Changes to a nanobody against a RelE/StbE family toxin

The target is a RelE/StbE family addiction module toxin from Bacillota: MKYKIVRTDKADEQLREITFYIAEDSGSIDIALNYLDKIEAAINDLEDFSMSGSIPRYSILRKQGYRVLIVERHLIFYKVDDNKRTVIIYAIVDGRREYRNLI

The starting nanobody, numbered sequentially along the chain: QVQLQESGGGLVQPGGSLRLSCAASGFDFSKHPMSWVRQAPGEGREWVSVIQHGIGLIYYVDSVKGRFTIARDNVKNTLYLLMDSLKSDDTAVYYCAKRGGSSSKDNYTYWGQGTQVTVSS

Structure prediction before any mutation:
């Protein structure tokens, strides 16, 4: 059964910022759009595989019920609401940076 | 079964305007990034504009900024390109495209048949 995917405004803003950063850094809109497509595909896979994400390494995030997808160098933090059959995307962050305050 | 059908092309004088339409079916139009791509004779394809409303992303290639506007109607499943102040360099076949990102198993770009835009005196 498919889960509904919803995304917070913060997660959408972070993904937009990542996309613009890649376009500017690479000098190629094609590279940025391909990366965006990869992140979107991974998020949308959660419709069928809502529990496929890893458990976060930090205990505070685990206790809050987060799961994480890894796409290239970015982490996608989400929660599953089984009662509503909904996956909620909370944050999309660079895994090499200090990210706990960005979630 | 993704289907994209462009319309609205034609012959127009420099400085003129056109509105291109793309009727979309076979996928959840409201959730997927849509784009316009153009190809001039003898040239490669160029991403003209992209709209990904979920993240609030709207992209335009520099040569069309301020002149072209991408828009979508999620009720009619239709993508638009409003083209103002047209120049001869805008002459091309314009394609509607659905970007990838549907899933890891369906991360392909889908294309329409194209509509010809010709800007000449």
């Amino acid at each position: 059964m498919k889960y509904k995917i919803v995304r917070t405004d913060k997660a959408d803003e972070q993904l937009r910022e990542i996309t613009f950063y890649i376009a500017e850094d690479s000098g190629s809109i094609d590279i940025a759009l391909n990366y965006l497509d990869k992140i979107e595909a991974a998020i949308n896979d959660l419709e069928d595989f809502s529990m496929s994400g890893s458990i976060p390494r930090y205990s505070i995030l685990r206790k809050q019920g987060y799961r994480v997808l890894i796409v290239e160098r970015h982490l996608i933090f989400y929660k599953v609401d089984d009662n509503k059959r909904t996956v909620i995307i909370y944050a999309i962050v660079d895994g090499r940076r200090e990210y706990r305050n960005l979630i | 079964q993704v289907q994209l059908q462009e319309s609205g092309g034609g012959l127009v004088q420099p400085g003129g305007s056109l509105r291109l339409s793309c009727a979309a079916s076979g996928f959840d139009f409201s959730k997927h990034p849509m784009s316009w791509v153009r190809q001039a004779p003898g040239e490669g394809r160029e991403w003209v504009s992209v709209i990904q409303h979920g993240i609030g992303l709207i992209y335009y290639v520099d040569s069309v900024k301020g002149r072209f506007t991408i828009a979508r109607d999620n009720v009619k499943n239709t993508l638009y390109l409003l083209m103002d102040s047209l120049k001869s360099d805008d002459t091309a076949v314009y394609y509607c495209a659905k970007r990838g990102g549907s899933s890891s198993k369906d991360n392909y770009t889908y294309w329409g048949q194209g509509t010809q835009v010709t800007v000449s005196s």

All structures and binding effects here are computed predictions, not experimental measurements.

Round 1 makes G101→L in CDR3, and the predicted effect is negative. The glycine backbone hydrogen-bonds to target A41 and N44, whereas the leucine variant cannot be placed reliably. A backbone lying this close to a helix probably leaves little room for a side chain.

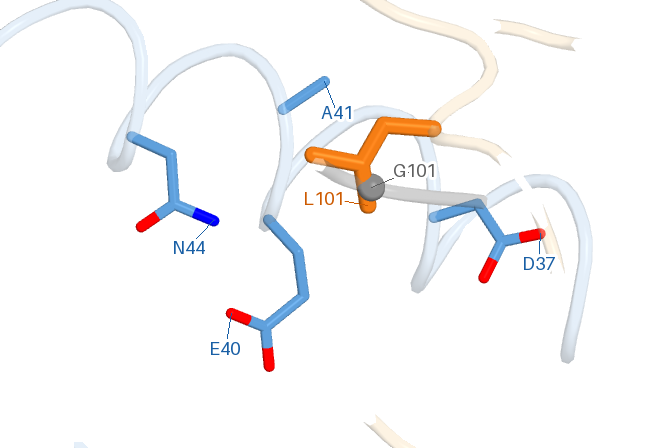
G101→L is overlaid on the earlier pose near target A41 and N44, with the old residue gray, the new one orange and target residues blue. Only one of the repeated predictions is pictured each time, with dashes for its possible hydrogen bonds; the discussion ignores those that don't recur across predictions.

Round 2 combines V50→L, G54→R and R99→E, and the modelled interaction gets much weaker. Originally, binder V50 rests against target L33, while R99 hydrogen-bonds to target N34 and forms a salt bridge with D37. The variant has no dependable pose. Putting an acid opposite D37 is a likely cause, though the changes cannot be separated.

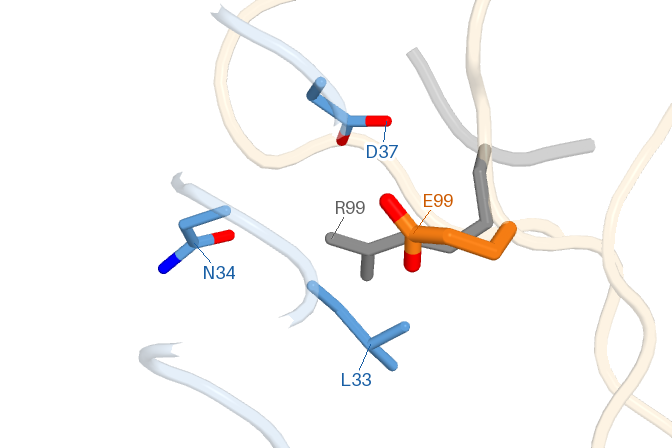
R99→E is shown with target L33, N34 and D37.

In round 3, G56→L, S103→H and N107→K together have a negative predicted effect. Binder N107 sits against target D37, but the lysine finds no lasting partner, and the other new side chains only graze the target. Binder G101 also loses its backbone bond to target A41, and contacts gained elsewhere apparently do not compensate.

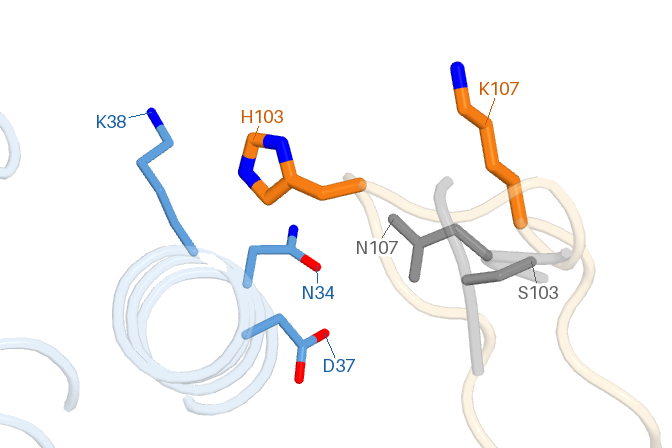
S103→H and N107→K appear near target N34, D37 and K38, with the old binder overlaid on the new pose.

Round 4 tries G101→W, with a strongly negative predicted effect. As with leucine, no reliable pose replaces the one in which glycine bonds to target A41 and N44. The larger residue costs more, which fits a shortage of space.

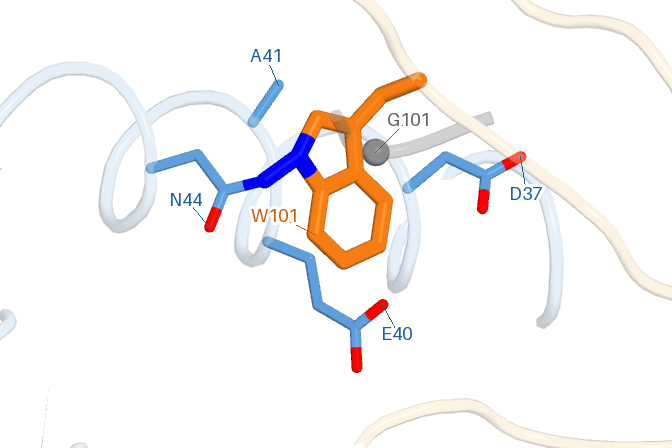
G101→W is shown with target D37, E40, A41 and N44.

Round 5 brings D28→L, P33→N and G54→P, and the modelled interaction gets stronger, so all three pass into the current lead. Proline settles against target R7, which glycine only brushed. Binder N33 now lightly touches target D37 and E40, while L28 stays out of contact. Binder W47 also gains contact with target I29, and Q52 with target L36. Better packing may explain the gain, but no single change can take credit.

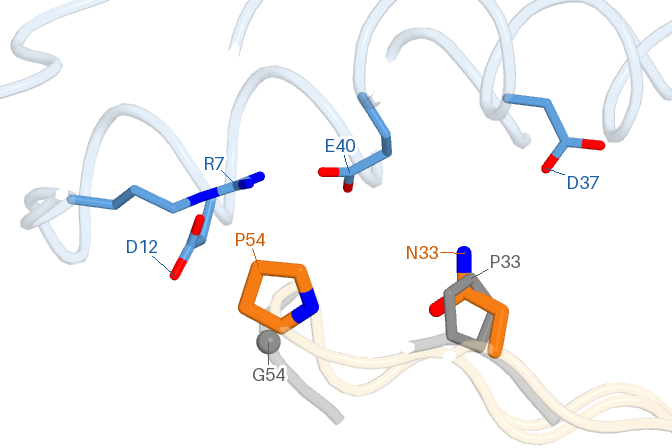
G54→P and P33→N are shown with target R7, D12, D37 and E40.

With L57→F in round 6, the modelled interaction gets weaker. In the current lead this CDR2 leucine lies against target T19 and F20. Phenylalanine keeps only F20, and binder R99 loses its packing against target D37, so the ring may disturb the fit beyond its own site.

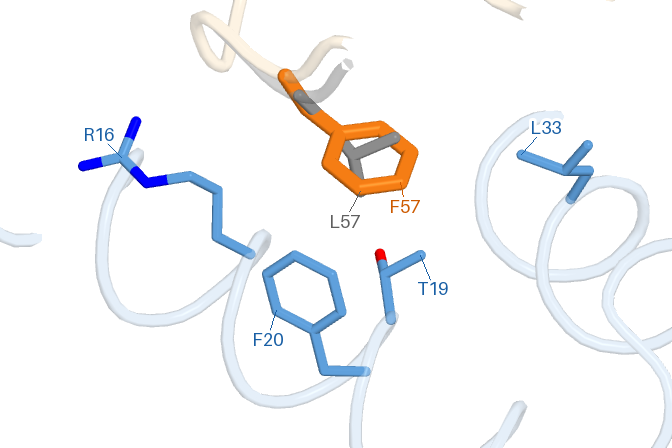
L57→F is shown with target R16, T19, F20 and L33.

Round 7 makes G100→E, S102→R and S104→G in CDR3, and the predicted effect is negative. Binder S104 hydrogen-bonds to target D45 through both backbone and side chain, while G100 and S102 skim the same helix. None of the replacements holds a contact. Losing the serine's bonds plausibly contributes.

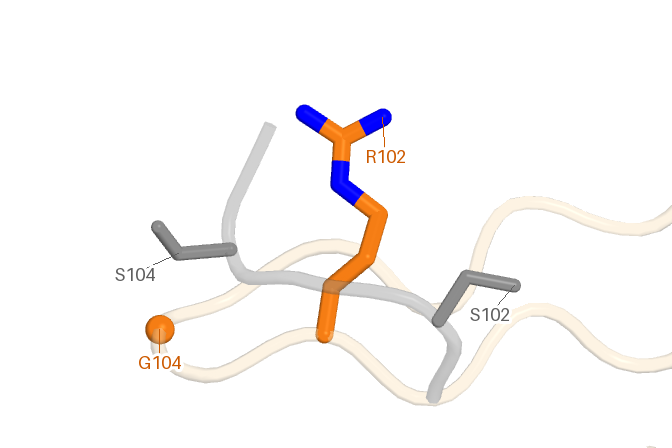
S104→G and S102→R are shown with the old binder overlaid on the new pose and no target residue close enough to draw.

Round 8 combines H32→S, L57→F and S104→G, which weakens the modelled interaction. Binder position 32 has no stable contact either way. The pose shifts and F57 spreads across target R16, T19, F20 and I29, but CDR3 loses its bonds to target D45 and A41. Broader contact in one place seems not to repay lost hydrogen bonds in another.

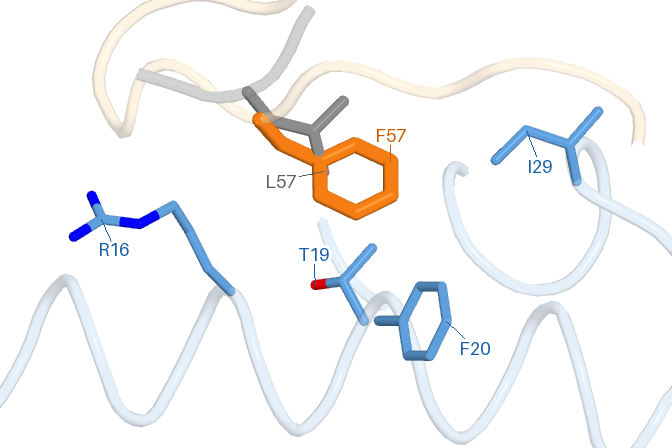
L57→F is shown with target R16, T19, F20 and I29.

Round 9 tries P54→N, and the predicted effect is neutral, so proline stays. Asparagine keeps the contact with target R7 and adds a hydrogen bond to D12. However, binder Q52 comes away from target L36, and L57 from target F20, so gains and losses may cancel.

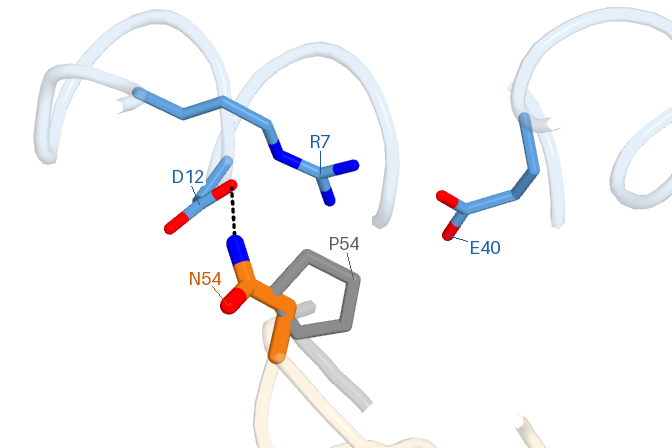
P54→N is shown with target R7, D12 and E40.

In round 10, S103→R has a negative predicted effect. The serine hardly reaches the target, whereas arginine forms salt bridges with target E47 and D48 and contacts N44 and D45. But it also approaches the positive charge of target K2, and binder G101 loses its bonds to A41 and N44. The salt bridges seem to come at the expense of the loop's close seating.

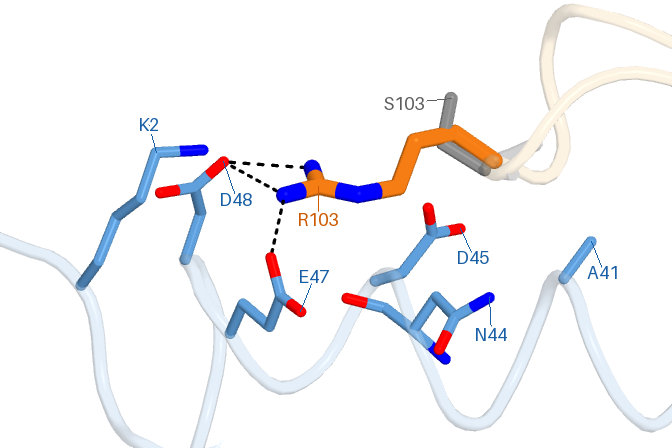
S103→R is shown with target K2, N44, D45, E47 and D48.

Round 11 joins Q52→Y, S103→R and N107→A, leaving the modelled interaction about the same and the current lead in place. Tyrosine keeps glutamine's contact with target L36 and adds packing and a hydrogen bond to E40. Arginine again pairs with target E47 and D48 near K2, and binder position 107 remains marginal. Since S103→R alone is unfavorable, the other changes may be offsetting it.

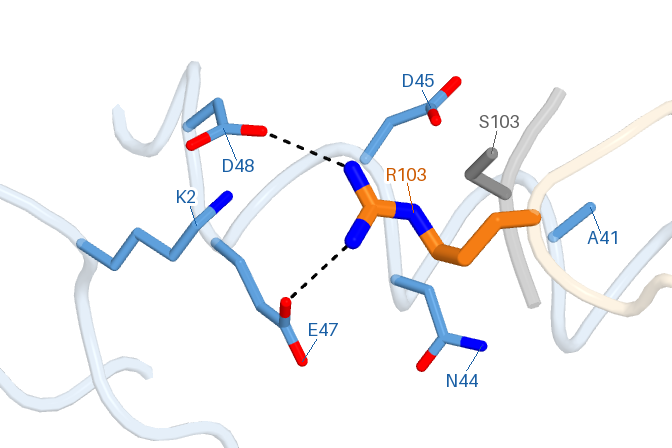
S103→R is shown near target K2, N44, E47 and D48.

Round 12 makes Q52→Y alone, and the modelled interaction gets much stronger, making this the current lead. Where glutamine leaned on target L36, the CDR2 tyrosine covers both L36 and E40 and hydrogen-bonds to E40. A ring suits the nonpolar parts of these side chains and a hydroxyl suits a carboxylate, which probably outweighs the packing lost at target R7 and T19.

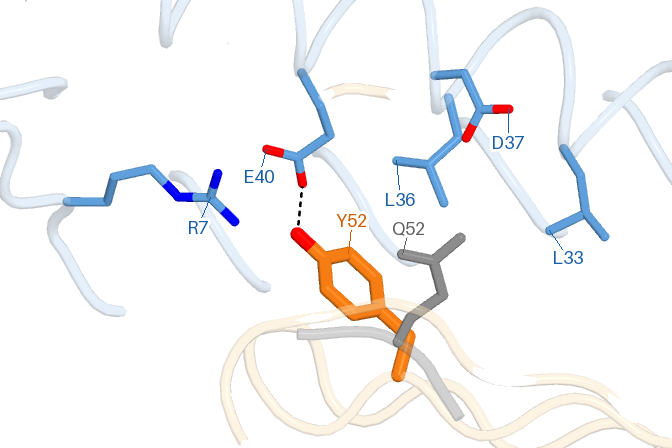
Q52→Y is shown with target L33, L36, D37 and E40.

For L57→F, G101→P and K105→L in round 13, the predicted effect is negative. F57 again widens its contact around target F20, and binder position 105 remains unengaged. Proline, which has no backbone NH and restricts loop shape, keeps none of glycine's bonds to target A41 and N44. Binder S104 also loses its backbone bond to target D45, suggesting that CDR3 is unseated.

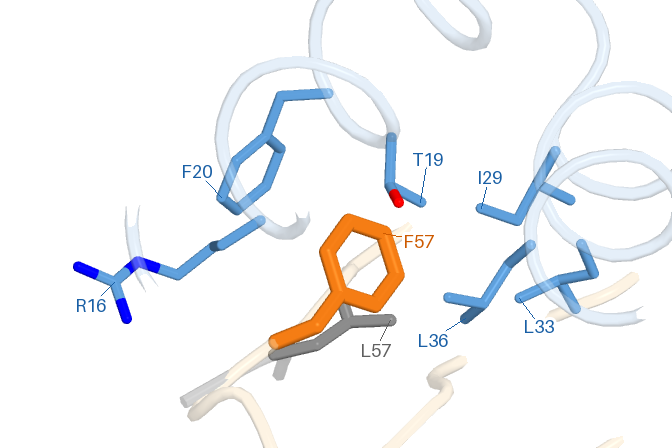
L57→F is shown among target R16, T19, F20 and I29.

Round 14 makes L57→F, S103→L and T109→I, and the modelled interaction gets weaker. The ring makes the same broad contact, but neither CDR3 replacement engages the target. Binder G101 loses its bond to target A41, and R99 its packing on D37. The loss cannot be assigned to any one change.

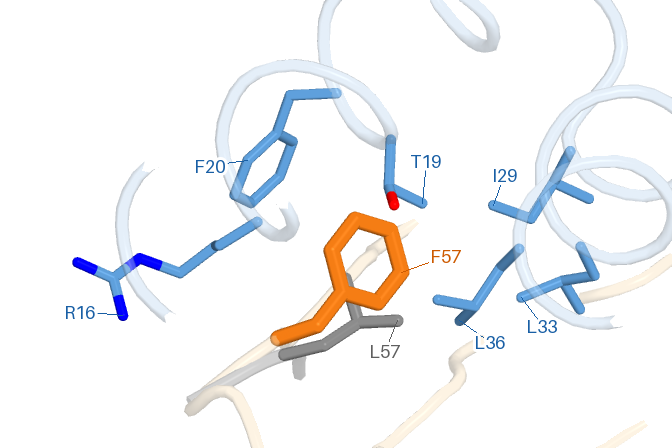
L57→F is shown beside target R16, T19, F20 and I29.

Round 15 combines N33→L, V50→I and I55→Q, with a strongly negative predicted effect. In the current lead, binder I55 nestles among target D12, L15, R16 and L36, V50 meets target L33, and binder N33 is peripheral. The variant cannot be placed with confidence. A polar glutamine may suit the partly hydrophobic site of I55 poorly, though crowding from the other changes is also possible.

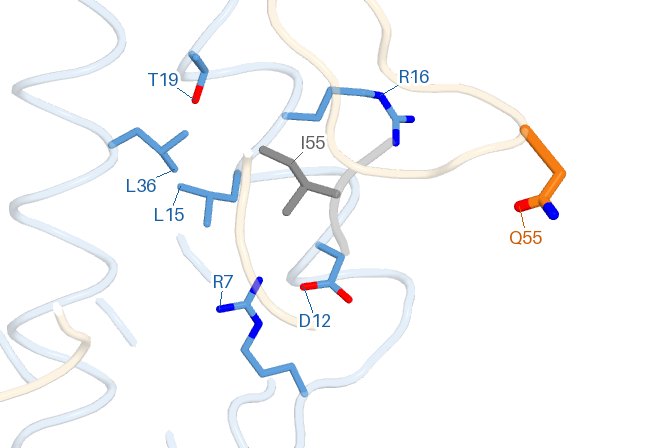
I55→Q is overlaid on the earlier pose near target D12, L15, R16 and L36.

In round 16, S103→L by itself weakens the modelled interaction. Serine's light touch on target A41 and D45 disappears, along with the backbone bonds of binder G101 and the packing of R99 on target D37. Arginine here causes the same losses at G101 and R99, so size probably matters more than charge.

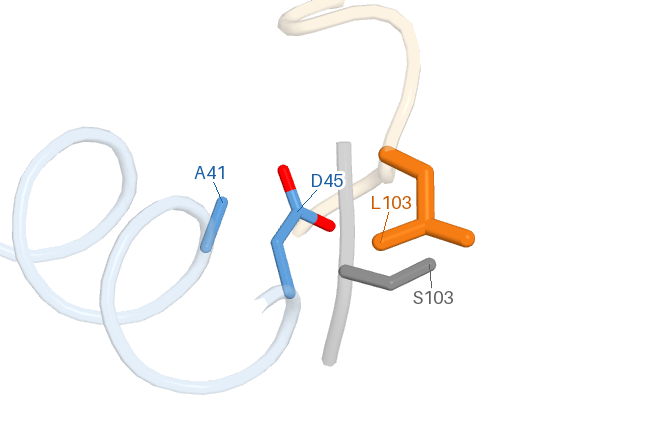
S103→L is shown with target A41 and D45.

Round 17 tries S104→I, and the predicted effect is negative. Isoleucine lacks a hydroxyl and keeps neither of serine's bonds to target D45, while binder G101 lets go of target N44. Together with the S104→G variants, this suggests that a small hydrogen-bond donor belongs here.

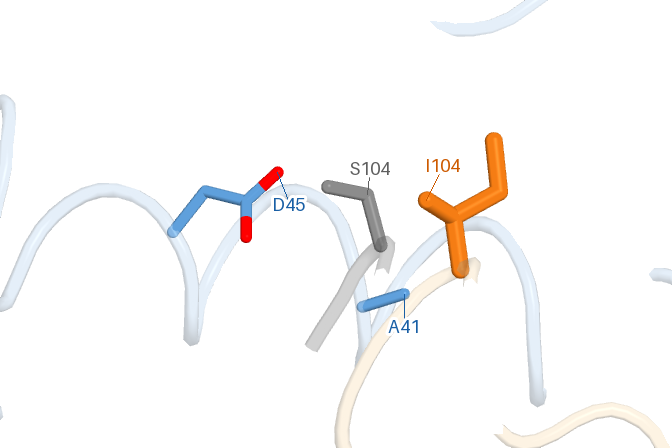
S104→I is shown with target A41 and D45.

With I55→V in round 18, the modelled interaction gets weaker. Valine retains contact with target L15 and R16, including the backbone hydrogen bond, but no longer reaches D12 or L36. Being one carbon smaller, it appears to underfill the site.

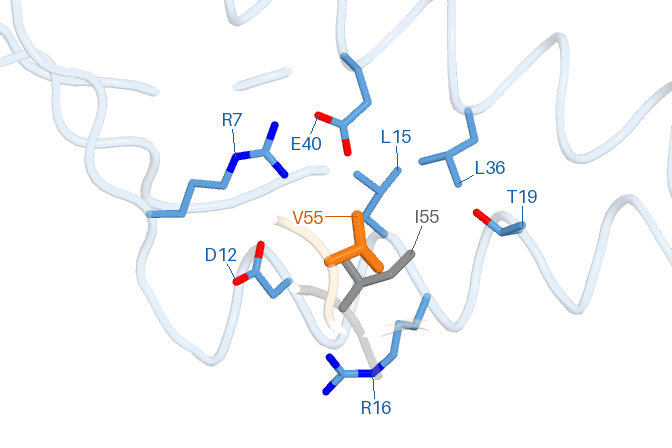
I55→V is shown with target D12, L15, R16 and L36.

The best design comes from round 12, carries D28→L, P33→N, Q52→Y and G54→P, and is predicted to interact much more strongly than the starting nanobody: QVQLQESGGGLVQPGGSLRLSCAASGFLFSKHNMSWVRQAPGEGREWVSVIYHPIGLIYYVDSVKGRFTIARDNVKNTLYLLMDSLKSDDTAVYYCAKRGGSSSKDNYTYWGQGTQVTVSS

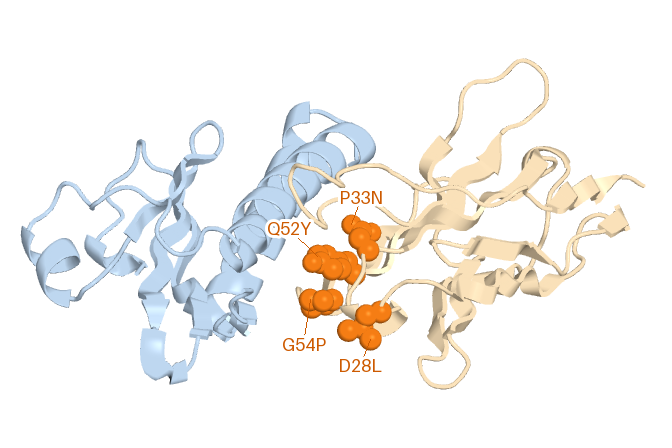
The final complex has the target in pale blue and the binder in pale orange, with side chains that differ from the start as orange spheres.

Against this target's helices, the predictions favor a closely fitted, largely hydrophobic CDR2. The clearest preferences are tyrosine at binder position 52, against target L36 and E40, and isoleucine at 55, reaching from target D12 and L15 to L36. Binder W47, V50, L57 and Y59 together cover target F20, I29 and L33, although W47 and Y59 are never varied. Proline and asparagine serve about equally at binder position 54.

In CDR3, the predictions favor polar contacts and a loop that lies close to the helix. That means arginine at 99 facing target D30, N34 and D37, glycine at 101 for backbone bonds to target A41 and N44, a small residue at 103, and serine at 104 for target D45. They disfavor bulk at 101 or 103, loss of the hydroxyl at 104, a shorter side chain at 55, phenylalanine at 57 and, less certainly, an acid at 99. Added contacts, even salt bridges, bring no predicted gain here when the backbone bonds of CDR3 are given up.